Redesigning a minibinder against an Ohr family peroxiredoxin, one step at a time

The target is an Ohr family peroxiredoxin from Roseobacteraceae; the sequence shown may be one domain of it.

Target sequence: MSALEPAIYITTATASGGRAGRVSTADGTLDLDLVMPSAVYDMLPEEMQEAPASSDRARVDPEMLFAAGYAGCFISALRYTALSMGVDASKASVASSVALKPGSDGAAFKLGVRLEVDLPDINKETGQKIVDGAHKICPYSAAVRNNIDVDLALK

Starting minibinder sequence: NSRDEKLDRLTAGELLLVATLFADEMLSRIERSGSDDASARALRAAIAAFAQGDYSDADGKARIRRAIDEMFALLRQFLRANGEFNEEAERRRQ

Structure prediction before any mutation:
């Protein structure tokens, strides 16, 4: 069985030029310059830092893309889980924080994730059930389960 | 300076991660320049040497730091030769 089939949806992004290059989707919906994380870039001697970018494309690092994708996926899972419980989570929000970390267990580098969920007007017990249910069905959660640390926090 | 202090406080693993990101950025700058002059070739060789190194032993952190310093020195030469060097910032640093 191939990794992509069977599937209802396949999307493709192509990157070139390394981590300081460019990434775009085939339809052009995303078209971004890749940069290193600013915290690392700021460690370059100032005389080696470039002038502000001359490009109109947004500048992101791969960690931002992972964080955005996970937050977007997780909030859909939250709203679906809440609906299945008869709960209105239309005011929900998810903050996904992604850490780039030194690796372990033979890996050179790894990620860590913290998902902070805000569920206004929903009590903590019900909210926790929603968060736990979302973590069970979210494709990003499934993709990283038993592989990286994912902290779930309900505000 | 404060940047050197930040690098010196990193663990060996953190320093390796940072060095790898620096190397990738420098390689991208060479590619973007289209240059294959002596400065570009020297910097590319230093990046390759860093990528091929083994940093797992007790002296690994020190070797990573020396590799960073070498790559910085060669990046400075590359930027001077290819017109991207920030002379004002260099004067303030010194």

All the structures here are computer models, and every effect on binding is likewise a computed judgment, based on how a structure prediction model scored the interface, not a laboratory measurement.

1. The first step tried K6R on helix 1 of the starting design, which served as the first running best. Predicted affinity was essentially unchanged, so the starting design stayed in place. The binder's Lys6 had no steady contact with the target, while Arg6 was modelled lying against the target's Met43. Both side chains are long and positively charged, so the swap kept the character of the position. The one added contact apparently counted for little in this setting.

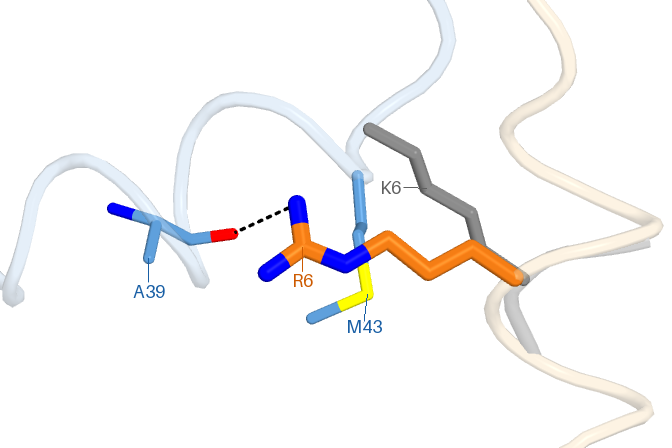
K6R on the binder, with the old side chain in gray, the new one in orange and the target's Ala39 and Met43 in blue. Each close-up shows one of several predicted models, with close polar atoms joined by dashes; a bond that most other predictions lack is treated as absent in the text.

2. Next came R92M, on helix 5 near the binder's C-terminal end. It left predicted affinity about where it was, and the running best did not change. Arg92 had formed a salt bridge with the target's Glu46. Met92, which is uncharged, could not replace that bridge and made no steady contact of its own. An arginine facing a glutamate looks like a good match on paper, yet losing it cost nothing noticeable in the prediction. One possible reading is that this salt bridge added little to the modelled interface.

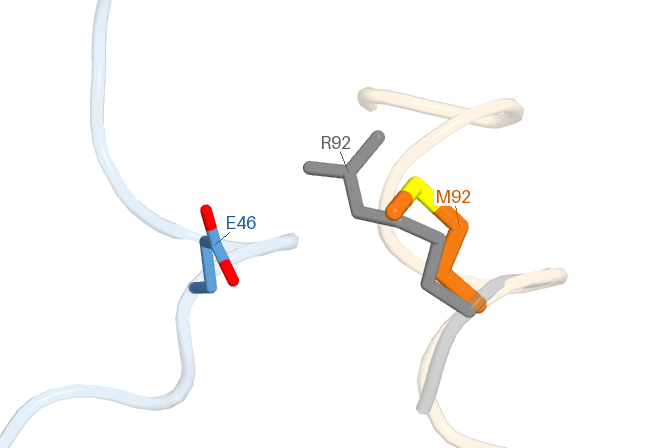
R92M on the binder, shown with the target's Glu46.

3. The substitution F72R, on helix 4, was then made to the same starting design. It is predicted to weaken binding, and the running best was kept. Phe72 had sat against three target residues, Leu44, Pro45 and Met48, which together offer a largely greasy surface. Arg72 had no reliably modelled position at all, so none of those contacts could be counted on. The likely reason is polarity: a charged side chain is a poor substitute for an aromatic ring on a hydrophobic patch.

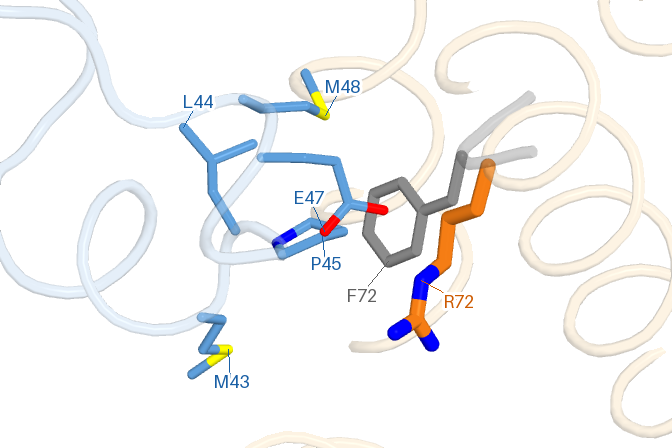
F72R on the binder, shown with the target's Met43, Leu44, Pro45, Glu47 and Met48.

4. Step four was D24K, on helix 2. Predicted affinity came out level with the running best, which was therefore retained. Asp24 had hydrogen-bonded to the backbone of the target's Arg19 and also touched that residue. Lys24 kept the touch but lost the hydrogen bond, and the binder's neighboring Leu21 no longer contacted Arg19. Reversing the charge here might have been expected to matter, with an arginine so close. Since it did not, the hydrogen bond was probably not essential to the modelled interface.

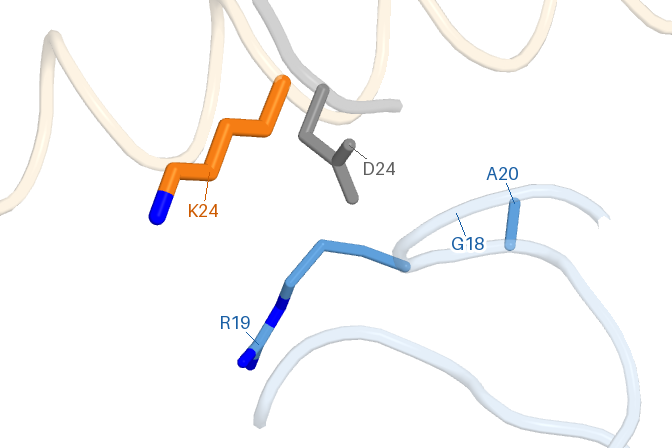
D24K on the binder, shown with the target's Gly18, Arg19 and Ala20.

5. Two substitutions were made together on helix 2, L21D and D24I. The pair is predicted to weaken binding, and the starting design remained the running best. Leu21 had contacted the target's Arg19 and Val40, while Asp24 had touched Arg19 and hydrogen-bonded to its backbone. In the new model neither Asp21 nor Ile24 had a dependable position. Because the two changes arrived together, the loss cannot be pinned on either one. Placing a charged aspartate where a leucine had met Val40 is a plausible contributor, given the mismatch in polarity.

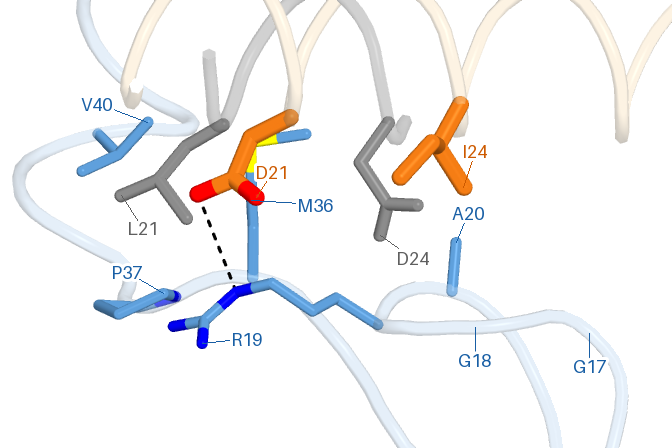
L21D and D24I on the binder, shown with the target's Gly17, Gly18, Arg19, Ala20, Met36, Pro37 and Val40.

6. The next step, E25Y, also fell on helix 2. It is predicted to strengthen binding, and the design carrying Tyr25 became the running best. Glu25 had touched the target's Met36, but its negative charge also sat near the target's Glu50, a like charge. Tyr25 contacted Arg19, Ala20, Met36, Tyr41 and Leu44, and formed a hydrogen bond with Glu50. Nearby, the binder's Ser28 and Arg32 gained hydrogen bonds to the backbone of Arg19 and Ala20 respectively. A reasonable inference is that a large aromatic side chain with a polar hydroxyl suited this mixed surface better than a second acid beside Glu50.

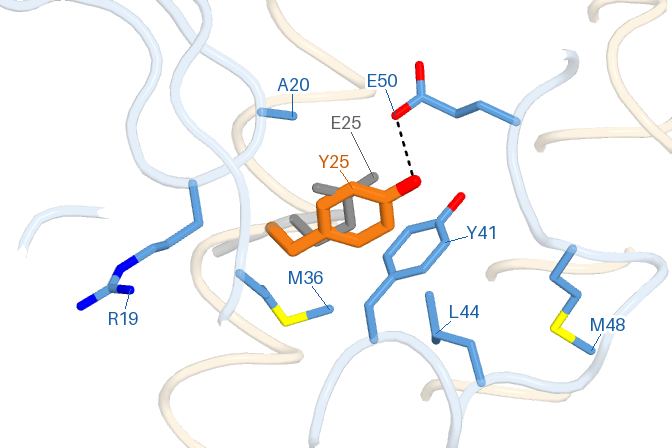
E25Y on the binder, shown with the target's Arg19, Ala20, Met36, Tyr41, Leu44, Met48 and Glu50.

7. With Tyr25 in place, L17F was tried on helix 2. It is predicted to weaken binding, so the running best carried on without it. Leu17 had rested against the target's Leu100, Lys101, Pro102 and Phe109. Phe17 kept Leu100 and Phe109 but lost Lys101 and Pro102. Both side chains are hydrophobic, so greasiness alone does not separate them. The larger, flat ring probably fitted this small pocket of contacts less well than the compact leucine.

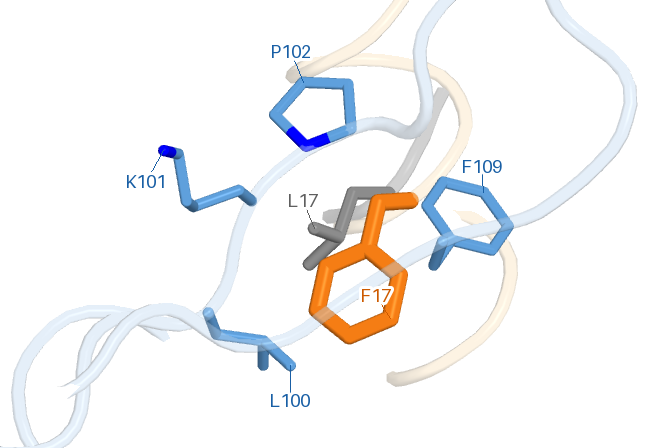
L17F on the binder, shown with the target's Leu100, Lys101, Pro102 and Phe109.

8. The substitution L79P went into helix 4. Predicted affinity decreased sharply, and the running best was left as it was. Leu79 had contacted the target's Met48, whereas Pro79 had no steady contact. The model also showed some new polar contacts elsewhere, including salt bridges from the binder's Arg3 to Glu46 and from its Arg29 to Glu50, but they did not make up for the change. Proline tends to disrupt a helix when placed inside one, so the damage probably went beyond a single lost contact and reached the shape of the binder itself.

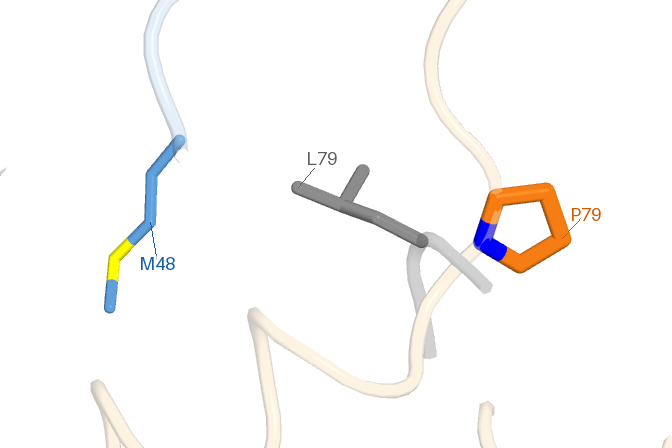
L79P on the binder, shown with the target's Met48.

9. Position 24 on helix 2 came up again with D24F, this time beside Tyr25. The prediction showed no real change in binding, and Asp24 stayed in the running best. Asp24 had touched the target's Gly18 and Arg19 and hydrogen-bonded to the backbone of Arg19. Phe24 gave up that hydrogen bond and the contact with Gly18, kept Arg19 and reached Phe109. Several neighboring binder residues shifted their contacts as well, with some gained and some lost. The new aromatic contact may roughly have offset the lost polar one.

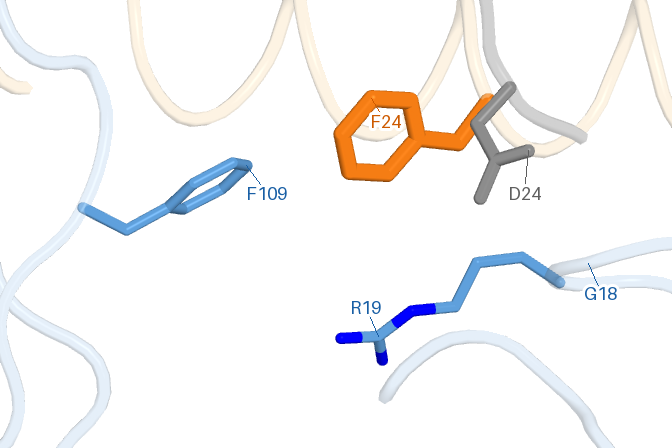
D24F on the binder, shown with the target's Gly18, Arg19 and Phe109.

10. A89E was placed on helix 5. It is predicted to weaken binding, and the running best kept Ala89. The small alanine had lain against the target's Glu46 and Glu47. Glu89 still touched both, but it brought a negative charge close to Glu46, and the salt bridge between the binder's Arg92 and Glu46 disappeared. Repulsion between like charges is the likely cause. The missing salt bridge seems a weaker explanation, since removing it through R92M had made no clear difference in the starting design.

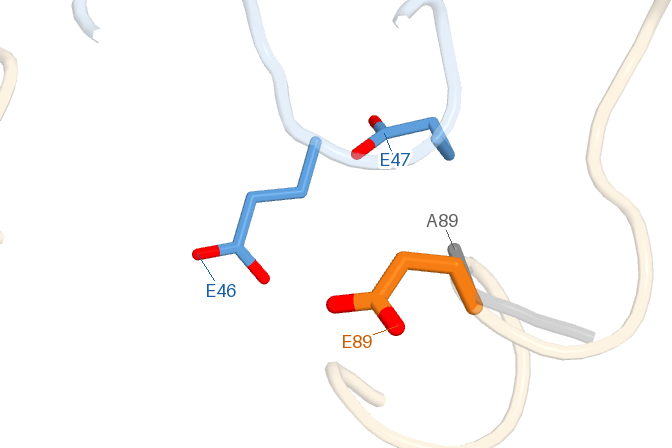
A89E on the binder, shown with the target's Glu46 and Glu47.

11. F85K changed the loop that follows helix 4. Binding is predicted to be weaker with it, so Phe85 was retained in the running best. Phe85 had rested against the target's Glu47, while Lys85 made no steady contact there, despite carrying the opposite charge to that glutamate. The surroundings suffered too: the neighboring Asn86 lost its contacts with Glu47, including a hydrogen bond between the two backbones, and Ala89 lost its contact with Glu46. It may be that this loop relied on a hydrophobic side chain to hold its modelled position, and that a charged one did not serve.

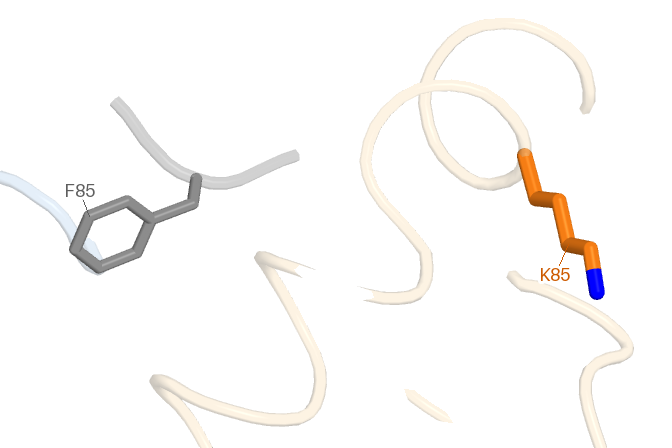
F85K on the binder, with the old binder laid onto the new pose and no target residue close enough to be drawn.

12. Two substitutions were then combined: L7I on helix 1 and L16M on helix 2. Together they left predicted affinity about the same, and the running best kept both leucines. Leu7 had contacted the target's Met43, and Ile7 did likewise. At position 16, leucine and methionine alike only grazed the target's Phe109. Each swap exchanged one medium-sized hydrophobic side chain for another, which fits the flat result, although the two effects were not separated.

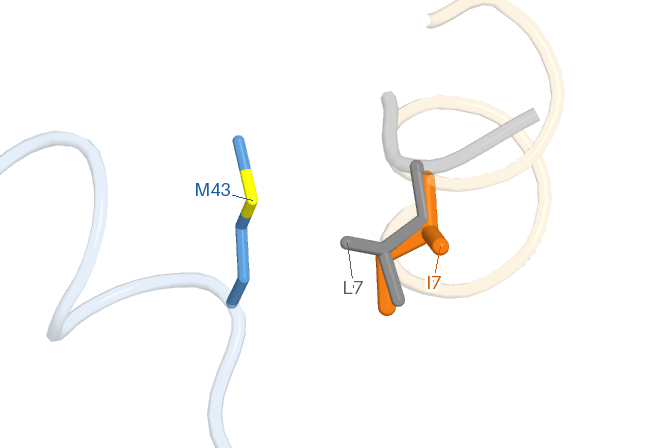
L7I on the binder, shown with the target's Met43.

13. E14Q, on helix 2, removed a negative charge while keeping nearly the same size and shape. Predicted affinity did not move appreciably, and Glu14 stayed in the running best. Glutamate and glutamine both lay against the target's Pro102, with no other target contact in either case. Proline's side chain carries no charge, so it is reasonable that the charge at position 14 made little difference.

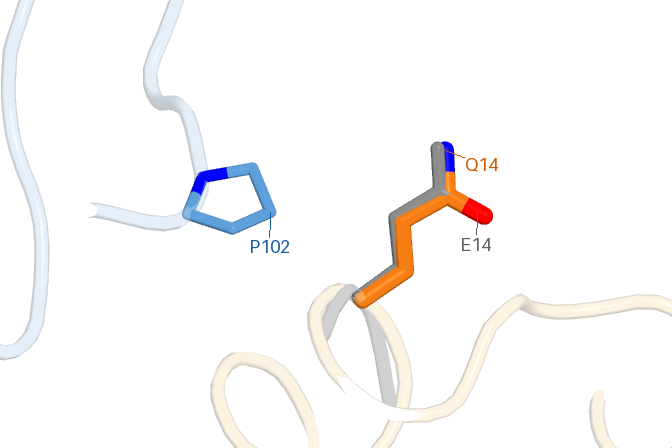
E14Q on the binder, shown with the target's Pro102.

14. This step paired K6R on helix 1 with L75F on helix 4, both added to the design with Tyr25. The pair is predicted to strengthen binding, and the design with Arg6, Tyr25 and Phe75 became the running best. Lys6 had only brushed the target's Met43; Arg6 lay against it and hydrogen-bonded to the backbone of Ala39. Phe75 contacted Met48, just as Leu75 had. Elsewhere, the binder's Arg29 lost a hydrogen bond to the backbone of Met48 and gained a contact with Ala20. K6R alone had been neutral in the starting design, which hints that the larger aromatic side chain at 75 helped. However, L75F was never tested alone, and Arg6 may behave differently beside Tyr25, so the credit remains shared.

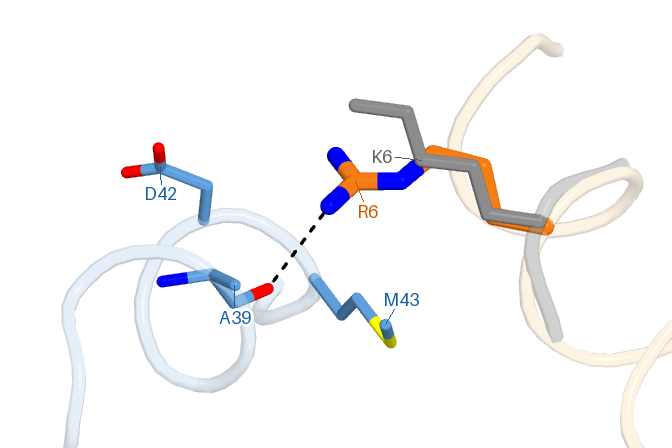
K6R on the binder, shown with the target's Ala39, Asp42 and Met43.

15. The loop position 85 was revisited with F85L. It is predicted to strengthen binding, and Leu85 joined Arg6, Tyr25 and Phe75 in the running best. Both Phe85 and Leu85 contacted the target's Glu47, so the direct contact was unchanged in kind. The binder's Val18, on helix 2, also gained a contact with Met43. These contacts do not really explain the improvement. Taken with F85K, the result suggests only that a hydrophobic side chain suits this position and that the smaller leucine is preferred to phenylalanine.

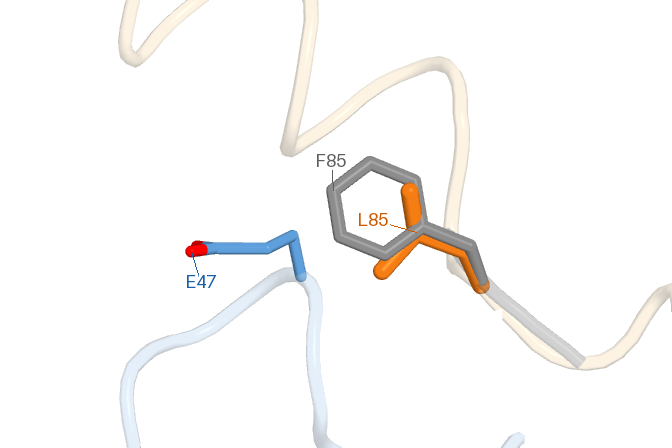
F85L on the binder, shown with the target's Glu47.

16. R29W was introduced on helix 2. It is predicted to weaken binding, and Arg29 stayed in the running best. Arg29 had contacted the target's Ala20 and Glu50; Trp29 kept only Glu50. The binder's Ser28 also moved its hydrogen bond from the backbone of Gly17 to that of Gly18. Tryptophan is large but uncharged, so the likely cost was the loss of a positive charge next to the negatively charged Glu50.

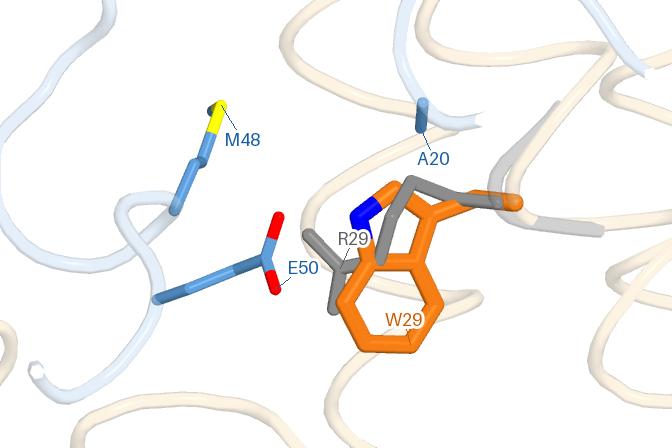
R29W on the binder, shown with the target's Ala20, Met48 and Glu50.

17. E14R returned to position 14 on helix 2, this time reversing the charge. Predicted affinity held steady, and Glu14 remained. Arg14 rested against the target's Pro102, as glutamate had. Negative, neutral and positive side chains have thus all given much the same prediction here, which suggests that charge matters little at this spot.

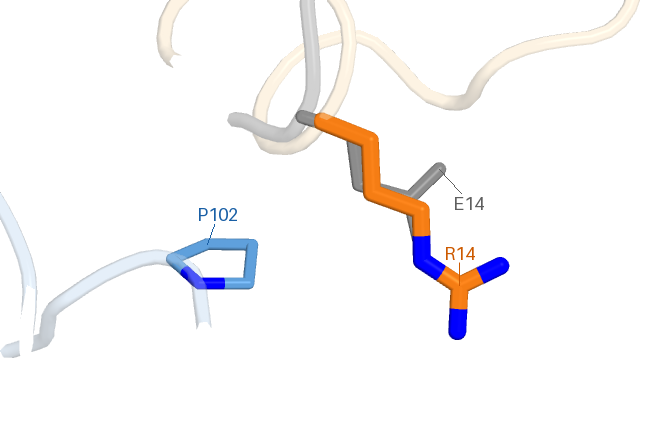
E14R on the binder, shown with the target's Pro102.

The overall best was the design from step 15, which differs from the start by K6R, E25Y, L75F and F85L. Its binding is predicted to be far stronger than that of the starting design, and its interface was modelled with confidence.

Final minibinder sequence: NSRDERLDRLTAGELLLVATLFADYMLSRIERSGSDDASARALRAAIAAFAQGDYSDADGKARIRRAIDEMFALFRQFLRANGELNEEAERRRQ

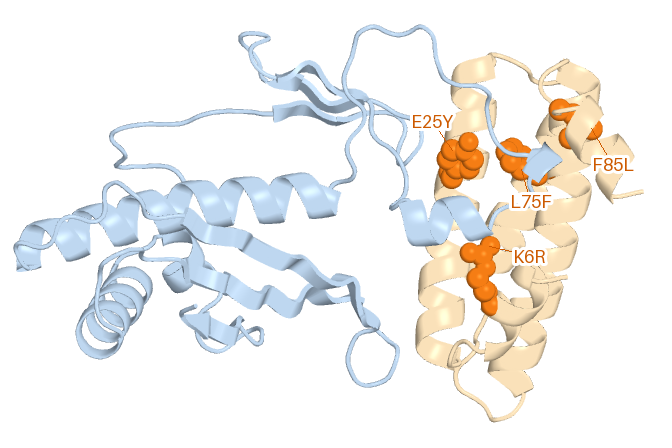
The whole final complex, with the target in pale blue, the binder in pale orange and the side chains that differ from the start as orange spheres.

What this target wants from a binder

The predictions favor a hydrophobic core along helices 2 and 4 of the binder. Position 72 calls for a hydrophobic side chain against the target's Leu44, Pro45 and Met48; phenylalanine served, and arginine did not. Position 17 favors leucine over phenylalanine beside Leu100 and Phe109, so more bulk is not always better. Position 21 probably also needs a hydrophobic residue near Val40, though the aspartate tried there came together with another change. Position 75 accepts phenylalanine against Met48 and may benefit from it, but its effect was not separated from that of Arg6. Position 85 favors leucine, then phenylalanine, with lysine worse than either.

Around this core, charge should suit the target's acidic stretch, Glu46, Glu47 and Glu50. Tyrosine at position 25 is favored over glutamate, combining broad contact with a hydrogen bond to Glu50. Arginine at position 29 is favored over tryptophan. At position 89, the small alanine is preferred to glutamate, which adds another negative charge beside Glu46 and Glu47. Not every apparent charge match matters, though: replacing Arg92 with methionine made no clear difference.

Other positions look more forgiving. Position 14 gave similar predictions with glutamate, glutamine and arginine, and position 24 did so with aspartate, lysine and phenylalanine. Isoleucine at 24 was tried only alongside L21D, so it remains unresolved. Leucine-like swaps at positions 7 and 16 also looked neutral as a pair.

The things to avoid, on these predictions, are charged side chains on the hydrophobic patch, extra negative charge near the target's glutamates and, above all, proline within helix 4, which brought the largest predicted loss.